Side-chain replacements in a nanobody directed at a hemerythrin-like protein

A binder to the chosen site on the hemerythrin-like metal-binding protein from Eubacteriales faced a chemically mixed surface. A short loop lay beside helices bearing both hydrophobic and charged side chains, so nonpolar surface had to be covered without leaving nearby polar groups stripped of water and short of partners. All structures and all shifts in binding described here came from computation, and none was checked by experiment.

The target sequence was: MFDFKFDWDESLNVGIPFIDEQHQELFSIGRKLEQEILTQCMNADEKYLLKLLCEIREYVTYHFYEEEKLIKELNPHLFEKHKNEHDQFIAWVNSINCGELLQNPQKKLKEIKEGLQKWVFEHILIEDRQVLLVGIESMI

The starting nanobody (VHH) sequence was: QVQLVETGGGLVQPGGSLRLSCTASGFLVRLYIMTWYRQAPGKQRELVAVIERNPDRTNYTDSVRGRFTISRDNTKNMVYLQMNSLKPEDTAVYYCNVLLTDSWGQGTQVTVSS

Computed backbone of the complex, before any changes:
């Protein structure tokens, strides 16, 4: 099991300010998940849990939309593949059952965290860096 | 306050050289991809050179490749553009910036007289 912590470090910058800001916000959301899991959801009521899930869904969708616009401009040959990967992750996030989250928050938040950890590692730290940095050559 | 100050421009003969400097304040250059753009009279601003966070990774528009060199000094929070073998078509106002941002300095005028 990969246990990547959502601790932002400046070495994680791609070097494009609005992308780096959005990646930092995704890490901040991941830290909220880690905090609730660490406290065993002791202070998280139903309203907060649903708000957290909504925040994840909305921000992931927003970030992918912004990133896809940039990829289409900078590296259009990889746009369709990257968009397909984004769409799969969005479908997964939207499939999370609110009832199951409220019935067993600790278990479900761990599942959400693990899914977000895998996505962050594979896409933000590895793929997005390669796709965006290679695409800079097309701007010239 | 984010600020970029370009210096080092001037009047030079064809075939001459100039070194432009960009002093950044309000942010750390080492975190970002840095660029030089230029704007000739009546033309759109064009990207000239790019330097990534890894200073060995640079790129240039075809018209300047082999003549211009972008570099960075992260400890001084500065970016440079060494311009050699200058041509009259290089005449423009030169600007440095962070890639994909809309925060421009005054620029520095480069004039190559034939």
């Amino acid at each position: 099991m990969f246990d990547f912590k959502f601790d932002w470090d400046e070495s994680l910058n791609v070097g494009i300010p609005f992308i780096d800001e959005q990646h930092q916000e995704l890490f901040s959301i991941g830290r909220k998940l880690e905090q609730e899991i660490l406290t065993q959801c002791m202070n998280a009521d139903e309203k907060y849990l649903l708000k957290l899930l909504c925040e994840i869904r909305e921000y992931v969708t927003y970030h992918f939309y912004e990133e896809e616009k940039l990829i289409k401009e900078l590296n259009p040959h990889l746009f369709e593949k990257h968009k397909n990967e984004h769409d799969q992750f969005i479908a997964w996030v939207n499939s999370i059952n609110c009832g199951e989250l409220l019935q067993n928050p600790q278990k479900k938040l761990k599942e959400i965290k693990e899914g977000l950890q895998k996505w962050v590692f594979e896409h933000i730290l590895i793929e997005d860096r390669q796709v965006l940095l290679v695409g800079i050559e097309s701007m010239i | 306050q984010v600020q970029l100050v370009e210096t080092g421009g001037g009047l030079v003969q064809p075939g001459g050289s100039l070194r432009l400097s960009c002093t950044a304040s309000g942010f750390l250059v080492r975190l970002y991809i840095m660029t030089w753009y230029r704007q000739a009279p009546g033309k759109q601003r064009e990207l000239v050179a790019v330097i990534e966070r890894n200073p060995d990774r640079t790129n240039y528009t075809d018209s300047v490749r082999g003549r211009f060199t972008i570099s960075r000094d992260n400890t001084k929070n500065m970016v440079y553009l060494q311009m050699n073998s200058l041509k009259p078509e290089d005449t423009a106002v030169y600007y440095c910036n962070v890639l994909l941002t809309d925060s421009w300095g005054q620029g520095t005028q480069v004039t190559v007289s034939s």

Residues were numbered sequentially along each chain, without an antibody numbering scheme. In the starting model, the binder's CDR1 ran along target residues Glu10 to Pro17, with binder Arg30 forming a salt bridge to target Glu10. CDR2 touched the same stretch and also reached target Ile140, while framework Leu47 lay against target Met139 and Ile140. CDR3 met target Ile16, Pro17, Leu70, Ile136 and Met139. Each candidate was made from the current lead, initially the starting design, and compared with it.

Candidate 1 changed Tyr32 to Phe and Ile33 to Val in CDR1, and predicted affinity fell. Binder Tyr32 had rested against target Gly15 and Pro17, while binder Ile33 had touched Gly15 and shared a main-chain hydrogen bond with it. The replacements removed only a hydroxyl and a methylene group, yet the candidate could not be placed reliably on the target. The fit along this loop may have been exacting, although the effects of the two replacements could not be separated.

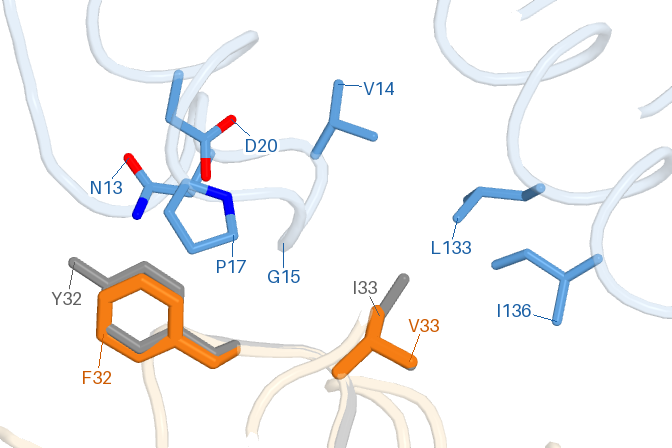
Tyr32 to Phe and Ile33 to Val are overlaid on the earlier pose near target Gly15 and Pro17, with old side chains in gray, new ones in orange and target residues in blue. Throughout, dashed lines are the polar contacts of just the one model drawn; the text counts only contacts that most of the models share.

Candidate 2 combined Asn59 to Lys in CDR2 with Leu99 to Val in CDR3. Predicted affinity rose sharply, and this became the current lead. Binder Lys59 kept the contact that Asn had made with target Ile140 and also reached Glu137. Binder Leu99 had touched target Ile136 and Met139, whereas Val lay against Ile16 and Ile136. Elsewhere, binder Leu100 gained target Ile136 and binder Arg53 gained target Gly15, while binder Val50 lost target Ile140. The shorter, branched valine may have let CDR3 settle more closely among the hydrophobic side chains, but the gain belonged to the pair.

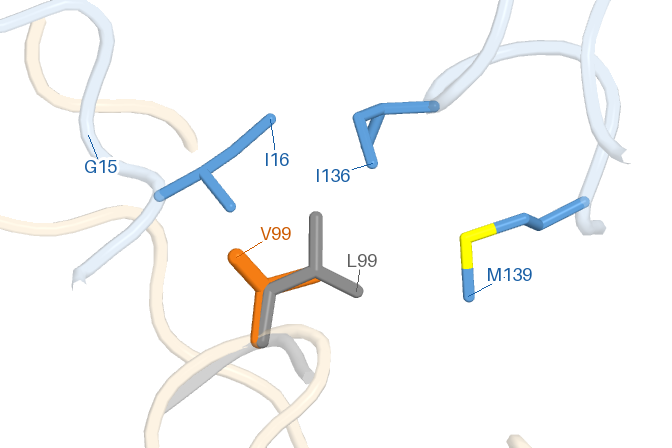
Leu99 to Val is shown with target Gly15, Ile16, Ile136 and Met139.

In candidate 3, Leu31 to His in CDR1 was computed to be strongly unfavorable. Binder Leu31 had leaned on target Glu10 and hydrogen-bonded through its own backbone to Asn13. Histidine stayed against Glu10 and formed hydrogen bonds to both residues, so the contacts alone did not explain the loss. An interface hydrogen bond replaces one to water, and does not necessarily add stability.

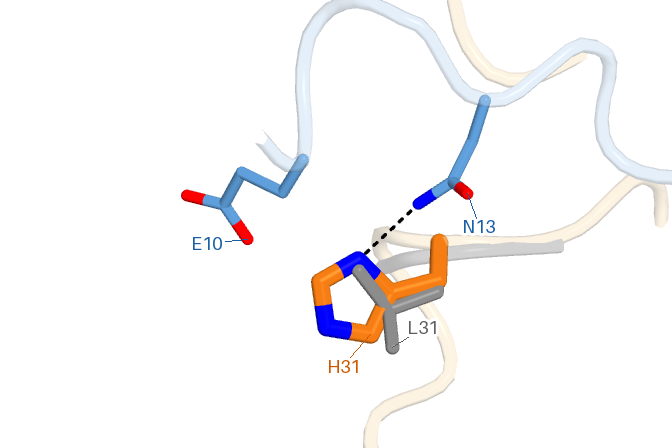
Leu31 to His is shown with target Glu10 and Asn13.

Candidate 4 applied Tyr32 to Phe and Ile33 to Val to the lead carrying Lys59 and Val99, and predicted affinity fell steeply. In that lead, binder Ile33 touched target Ile136 as well as Gly15, so it spanned the target's loop and a helix, and Tyr32 still covered Gly15 and Pro17. The candidate again had no dependable binding geometry. Valine might have been too short to bridge the two elements, but loss of the tyrosine hydroxyl remained a possible cause.

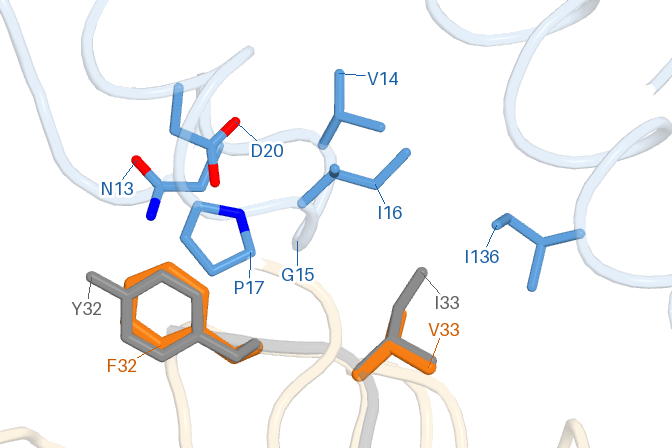
Tyr32 to Phe and Ile33 to Val are overlaid on the earlier pose near target Gly15, Pro17 and Ile136.

Candidate 5 carried Leu28 to Ile and Leu31 to Met, both in CDR1, and showed a large drop in predicted affinity. Binder position 28 made no lasting contact with the target in either form. Met31 only grazed target Glu10, Asn13, Gly15 and Asp20, in place of leucine's steady contact with Glu10 and backbone hydrogen bond to Asn13. Binder Tyr32 also came away from target Gly15. These changes suggested a loosened CDR1, to which either replacement could have contributed.

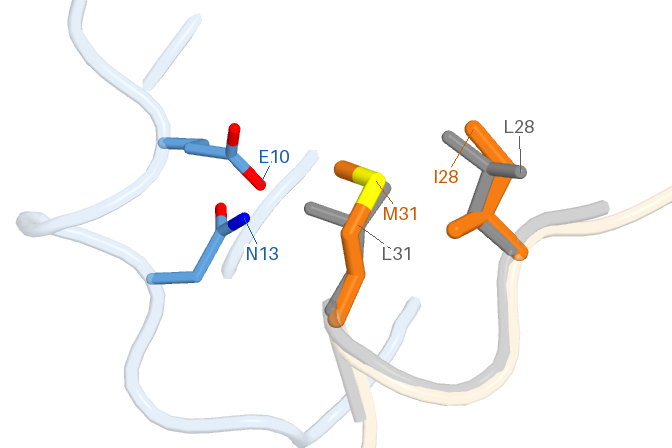
Leu31 to Met, made together with Leu28 to Ile, is shown with target Glu10 and Asn13.

For candidate 6, Ile33 to Phe in CDR1 and Lys59 to Gln in CDR2 were together computed to be highly unfavorable. Binder Ile33 had fitted against target Gly15 and Ile136, and Lys59 against target Glu137 and Ile140. The new model was too uncertain for contacts to be assigned. An aromatic ring could have crowded the main-chain hydrogen bond to Gly15, although the glutamine was not tested alone.

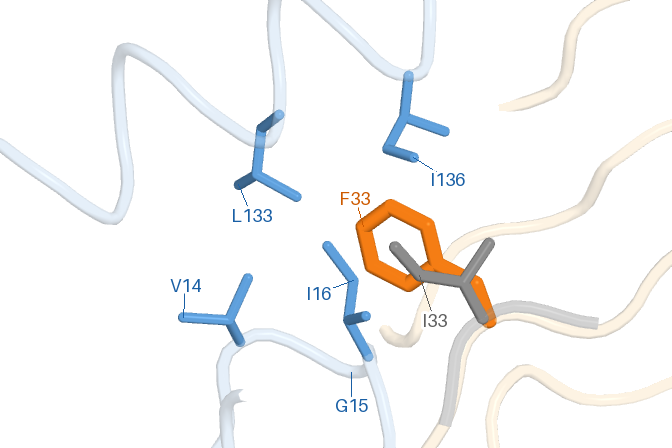
Ile33 to Phe is overlaid on the earlier pose near target Val14, Gly15, Ile16, Leu133 and Ile136.

Candidate 7 changed Arg53 to Thr in CDR2 and Thr101 to Tyr in CDR3. Predicted affinity fell far below that of the current lead. Binder Arg53 had hydrogen-bonded to the backbone of target Glu10 and Asn13 and lain against Asn13 and Gly15, despite the nearby positive charge of target Arg129. Binder Thr101 had only brushed target Pro17. No trustworthy pose emerged. Threonine probably lacked the reach to replace arginine's hydrogen bonds, and the bulk of tyrosine may also have interfered.

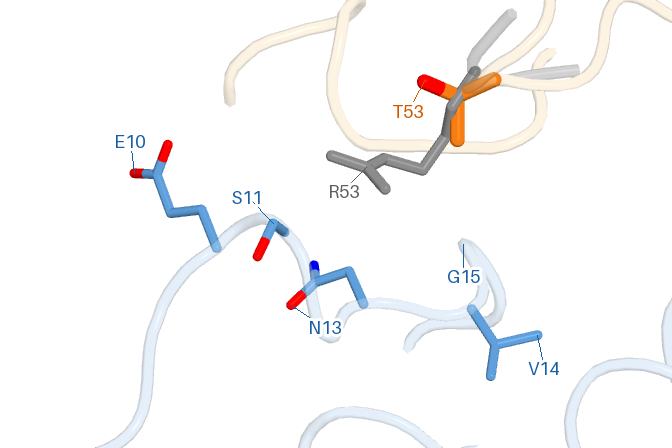
Arg53 to Thr is overlaid on the earlier pose near target Glu10, Asn13 and Gly15.

Candidate 8 replaced Leu100 with Arg in CDR3, and predicted affinity dropped heavily. Binder Leu100 had nestled among target Ile16, Leu70, Ile136 and Met139, an entirely nonpolar set of partners. With arginine, the position of the binder could not be established. A long, charged side chain was presumably costly to dehydrate and hard to accommodate in this patch.

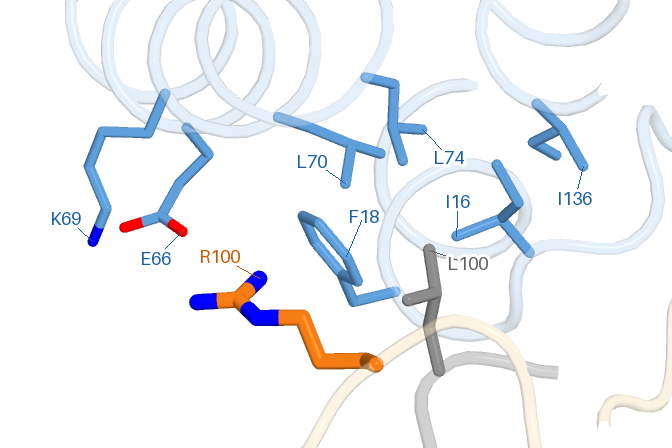
Leu100 to Arg is shown with target Ile16, Phe18, Glu66, Leu70 and Ile136.

Candidate 9 paired Glu52 to Leu with Lys59 to Asn in CDR2. Predicted affinity rose, and it became the current lead. Binder Glu52 had placed a negative charge near target Glu137, whereas leucine made contact with Leu133 and Glu137. Binder Asn59, the starting residue restored, gave up lysine's contacts with target Glu137 and Ile140 but hydrogen-bonded to the Glu137 backbone. Binder Arg57 came against that glutamate, and binder Val50 regained target Ile140. In exchange, binder Arg53 lost its bond to the target Glu10 backbone, and binder Leu100 lost target Met139. Trading charge repulsion for nonpolar contact was a plausible source of the gain, although neither replacement was isolated.

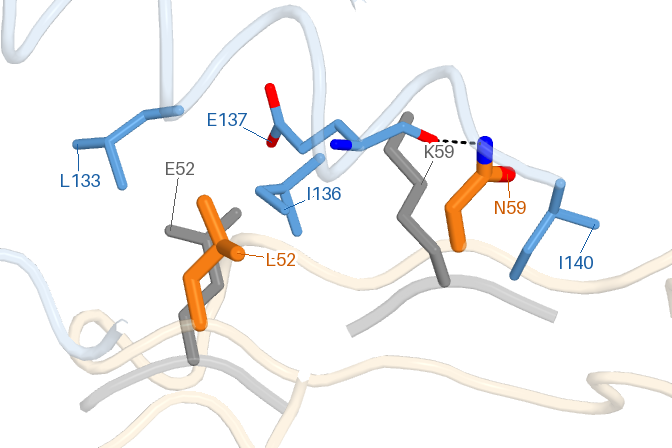
Glu52 to Leu and Lys59 to Asn are shown with target Leu133, Ile136, Glu137 and Ile140.

Candidate 10, with Arg57 to Lys in CDR2 and Leu100 to Ala in CDR3, was computed to be very unfavorable. Binder Arg57 had formed a salt bridge with target Glu137, which lysine scarcely reached despite having the same charge. Binder Leu100 had contacted target Leu70 and Ile136, whereas alanine only skimmed Ile16 and Phe18. Binder Val99 also lost target Ile136. Renewed contacts of binder Arg53 and Asn59 with target Glu10 and Ile140, respectively, apparently did not make up for weakening both the salt bridge and the hydrophobic cluster.

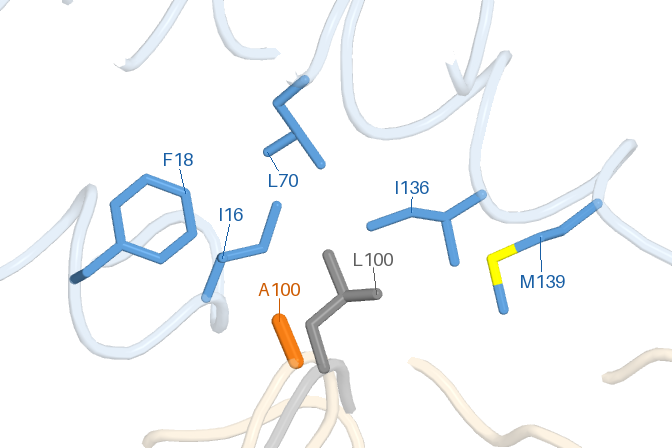
Leu100 to Ala is shown with target Ile16, Phe18, Leu70, Ile136 and Met139.

In candidate 11, Asn54 to Asp in CDR2 raised predicted affinity, and the replacement was carried forward with Leu52 and Val99 in the current lead. Neither side chain at binder position 54 touched the target consistently. However, the neighboring binder Arg53 recovered its hydrogen bond to the backbone of target Glu10. Aspartate may have helped to position the loop or the arginine, an indirect effect that the contacts could not establish.

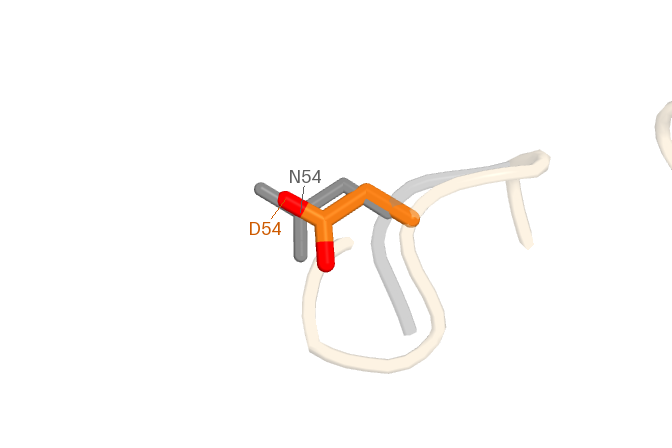
Asn54 to Asp is shown, with no target residue close enough to be drawn.

Candidate 12 changed Val99 to Met and Leu100 to Asp in CDR3, and the fall in predicted affinity was large. Binder Met99 kept target Ile136 but lost valine's contact with Ile16. Binder Asp100 left leucine's partners, target Leu70 and Ile136, and lay against Phe18 with its charge near Glu73. Binder Val50 and Asn59 picked up contacts with target Ile136 and Glu137, respectively. Lost hydrophobic cover and added repulsion probably outweighed these gains.

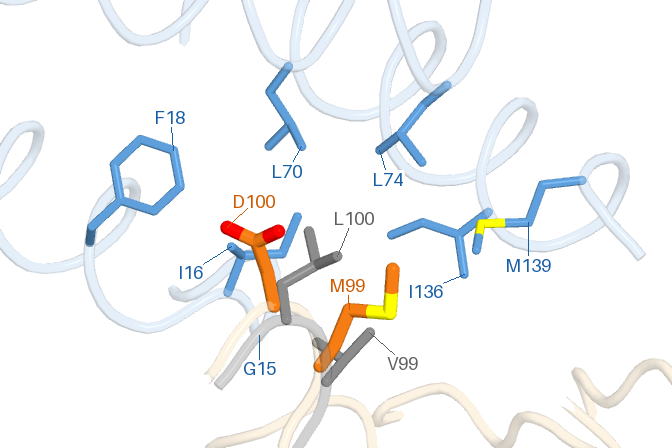
Val99 to Met and Leu100 to Asp are shown with target Ile16, Phe18, Leu70 and Ile136.

Candidate 13 carried Leu100 to Gly in CDR3, which was computed to be markedly unfavorable. The contacts of this binder position with target Leu70 and Ile136 gave way to a faint touch on Phe18. Because no charge was introduced, the result suggested that leucine itself contributed by filling the patch, although glycine may also have made the loop more flexible.

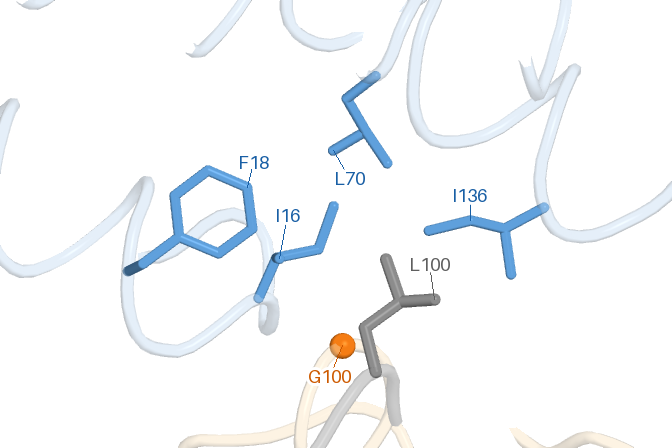
Leu100 to Gly is shown with target Ile16, Phe18, Leu70 and Ile136.

Candidate 14 combined Leu31 to Lys in CDR1 with Val99 to Leu in CDR3, and predicted affinity fell substantially. Binder Lys31 stayed against target Glu10 but formed no salt bridge, and the backbone hydrogen bond to Asn13 disappeared. Binder Leu99 kept target Ile136 and exchanged Ile16 for Met139, while binder Leu100 lost Ile136. This reversed the CDR3 contact changes of candidate 2 and was consistent with a better fit for valine, though the lysine could also have caused the loss.

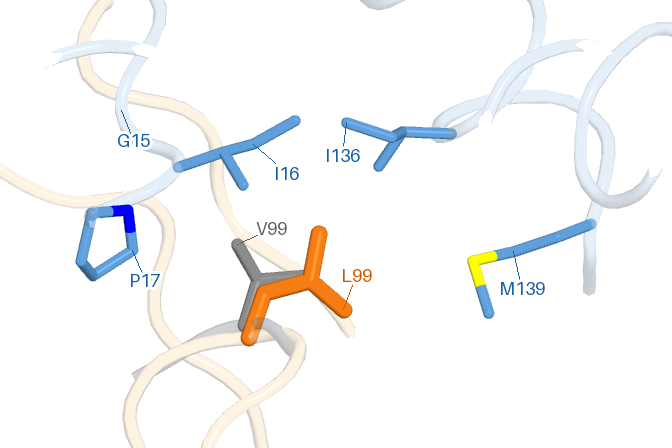
Val99 to Leu is shown with target Gly15, Ile16, Pro17, Ile136 and Met139.

Candidate 15 changed Arg53 to Ser and Asn59 to His in CDR2, with a severe decline in predicted affinity. Binder Arg53 had hydrogen-bonded to the backbone of target Glu10 and Asn13, and binder Asn59 to that of target Glu137. The candidate yielded no credible arrangement on the target. Serine, like threonine, was probably too short to stand in for arginine, but histidine may have disturbed the other side of CDR2.

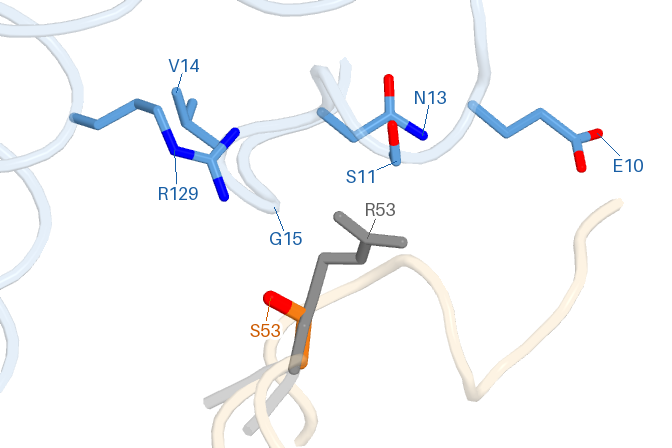
Arg53 to Ser is overlaid on the earlier pose near target Glu10, Asn13, Gly15 and Arg129.

The best design overall was candidate 11, which differed from the start by Glu52 to Leu, Asn54 to Asp and Leu99 to Val. Its predicted affinity was far above that of the starting design, and its interface was modelled with confidence.

Its sequence was: QVQLVETGGGLVQPGGSLRLSCTASGFLVRLYIMTWYRQAPGKQRELVAVILRDPDRTNYTDSVRGRFTISRDNTKNMVYLQMNSLKPEDTAVYYCNVVLTDSWGQGTQVTVSS

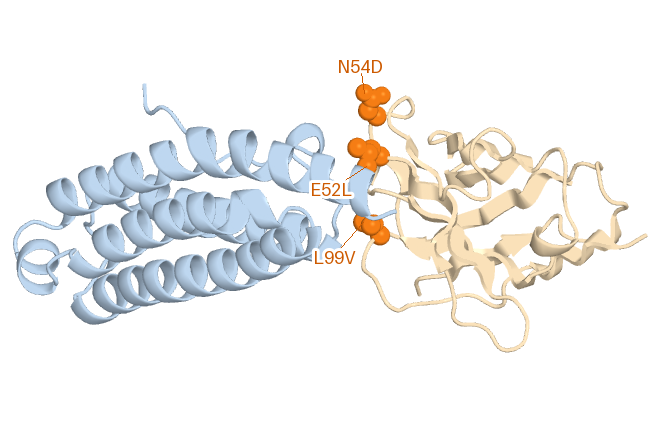
The whole final complex is shown with the target in pale blue, the binder in pale orange and the side chains that differ from the start as orange spheres.

The predictions favored a binder that covered the target's hydrophobic patch with aliphatic side chains of suitable size. The clearest preference was for binder Leu100 against target Leu70 and Ile136, with Val99 apparently suiting Ile16 and Ile136. Along the target's loop, they favored keeping binder Leu31, Tyr32 and Ile33 with their backbone hydrogen bonds, and the long hydrogen-bond donor Arg53 with Asp54 beside it. Around target Glu137, the preferred combination was nonpolar Leu52, salt-bridging Arg57 and hydrogen-bonding Asn59 on the binder. Binder Arg30, Leu47, Val50 and Val98 also contributed contacts but were never varied. The predictions argued against charged or very small residues at binder position 100 and against histidine at 31. Less firmly, because the replacements came in pairs, they disfavored an acid at 52, methionine or lysine at 31, a change of size at 33 and short side chains at 53.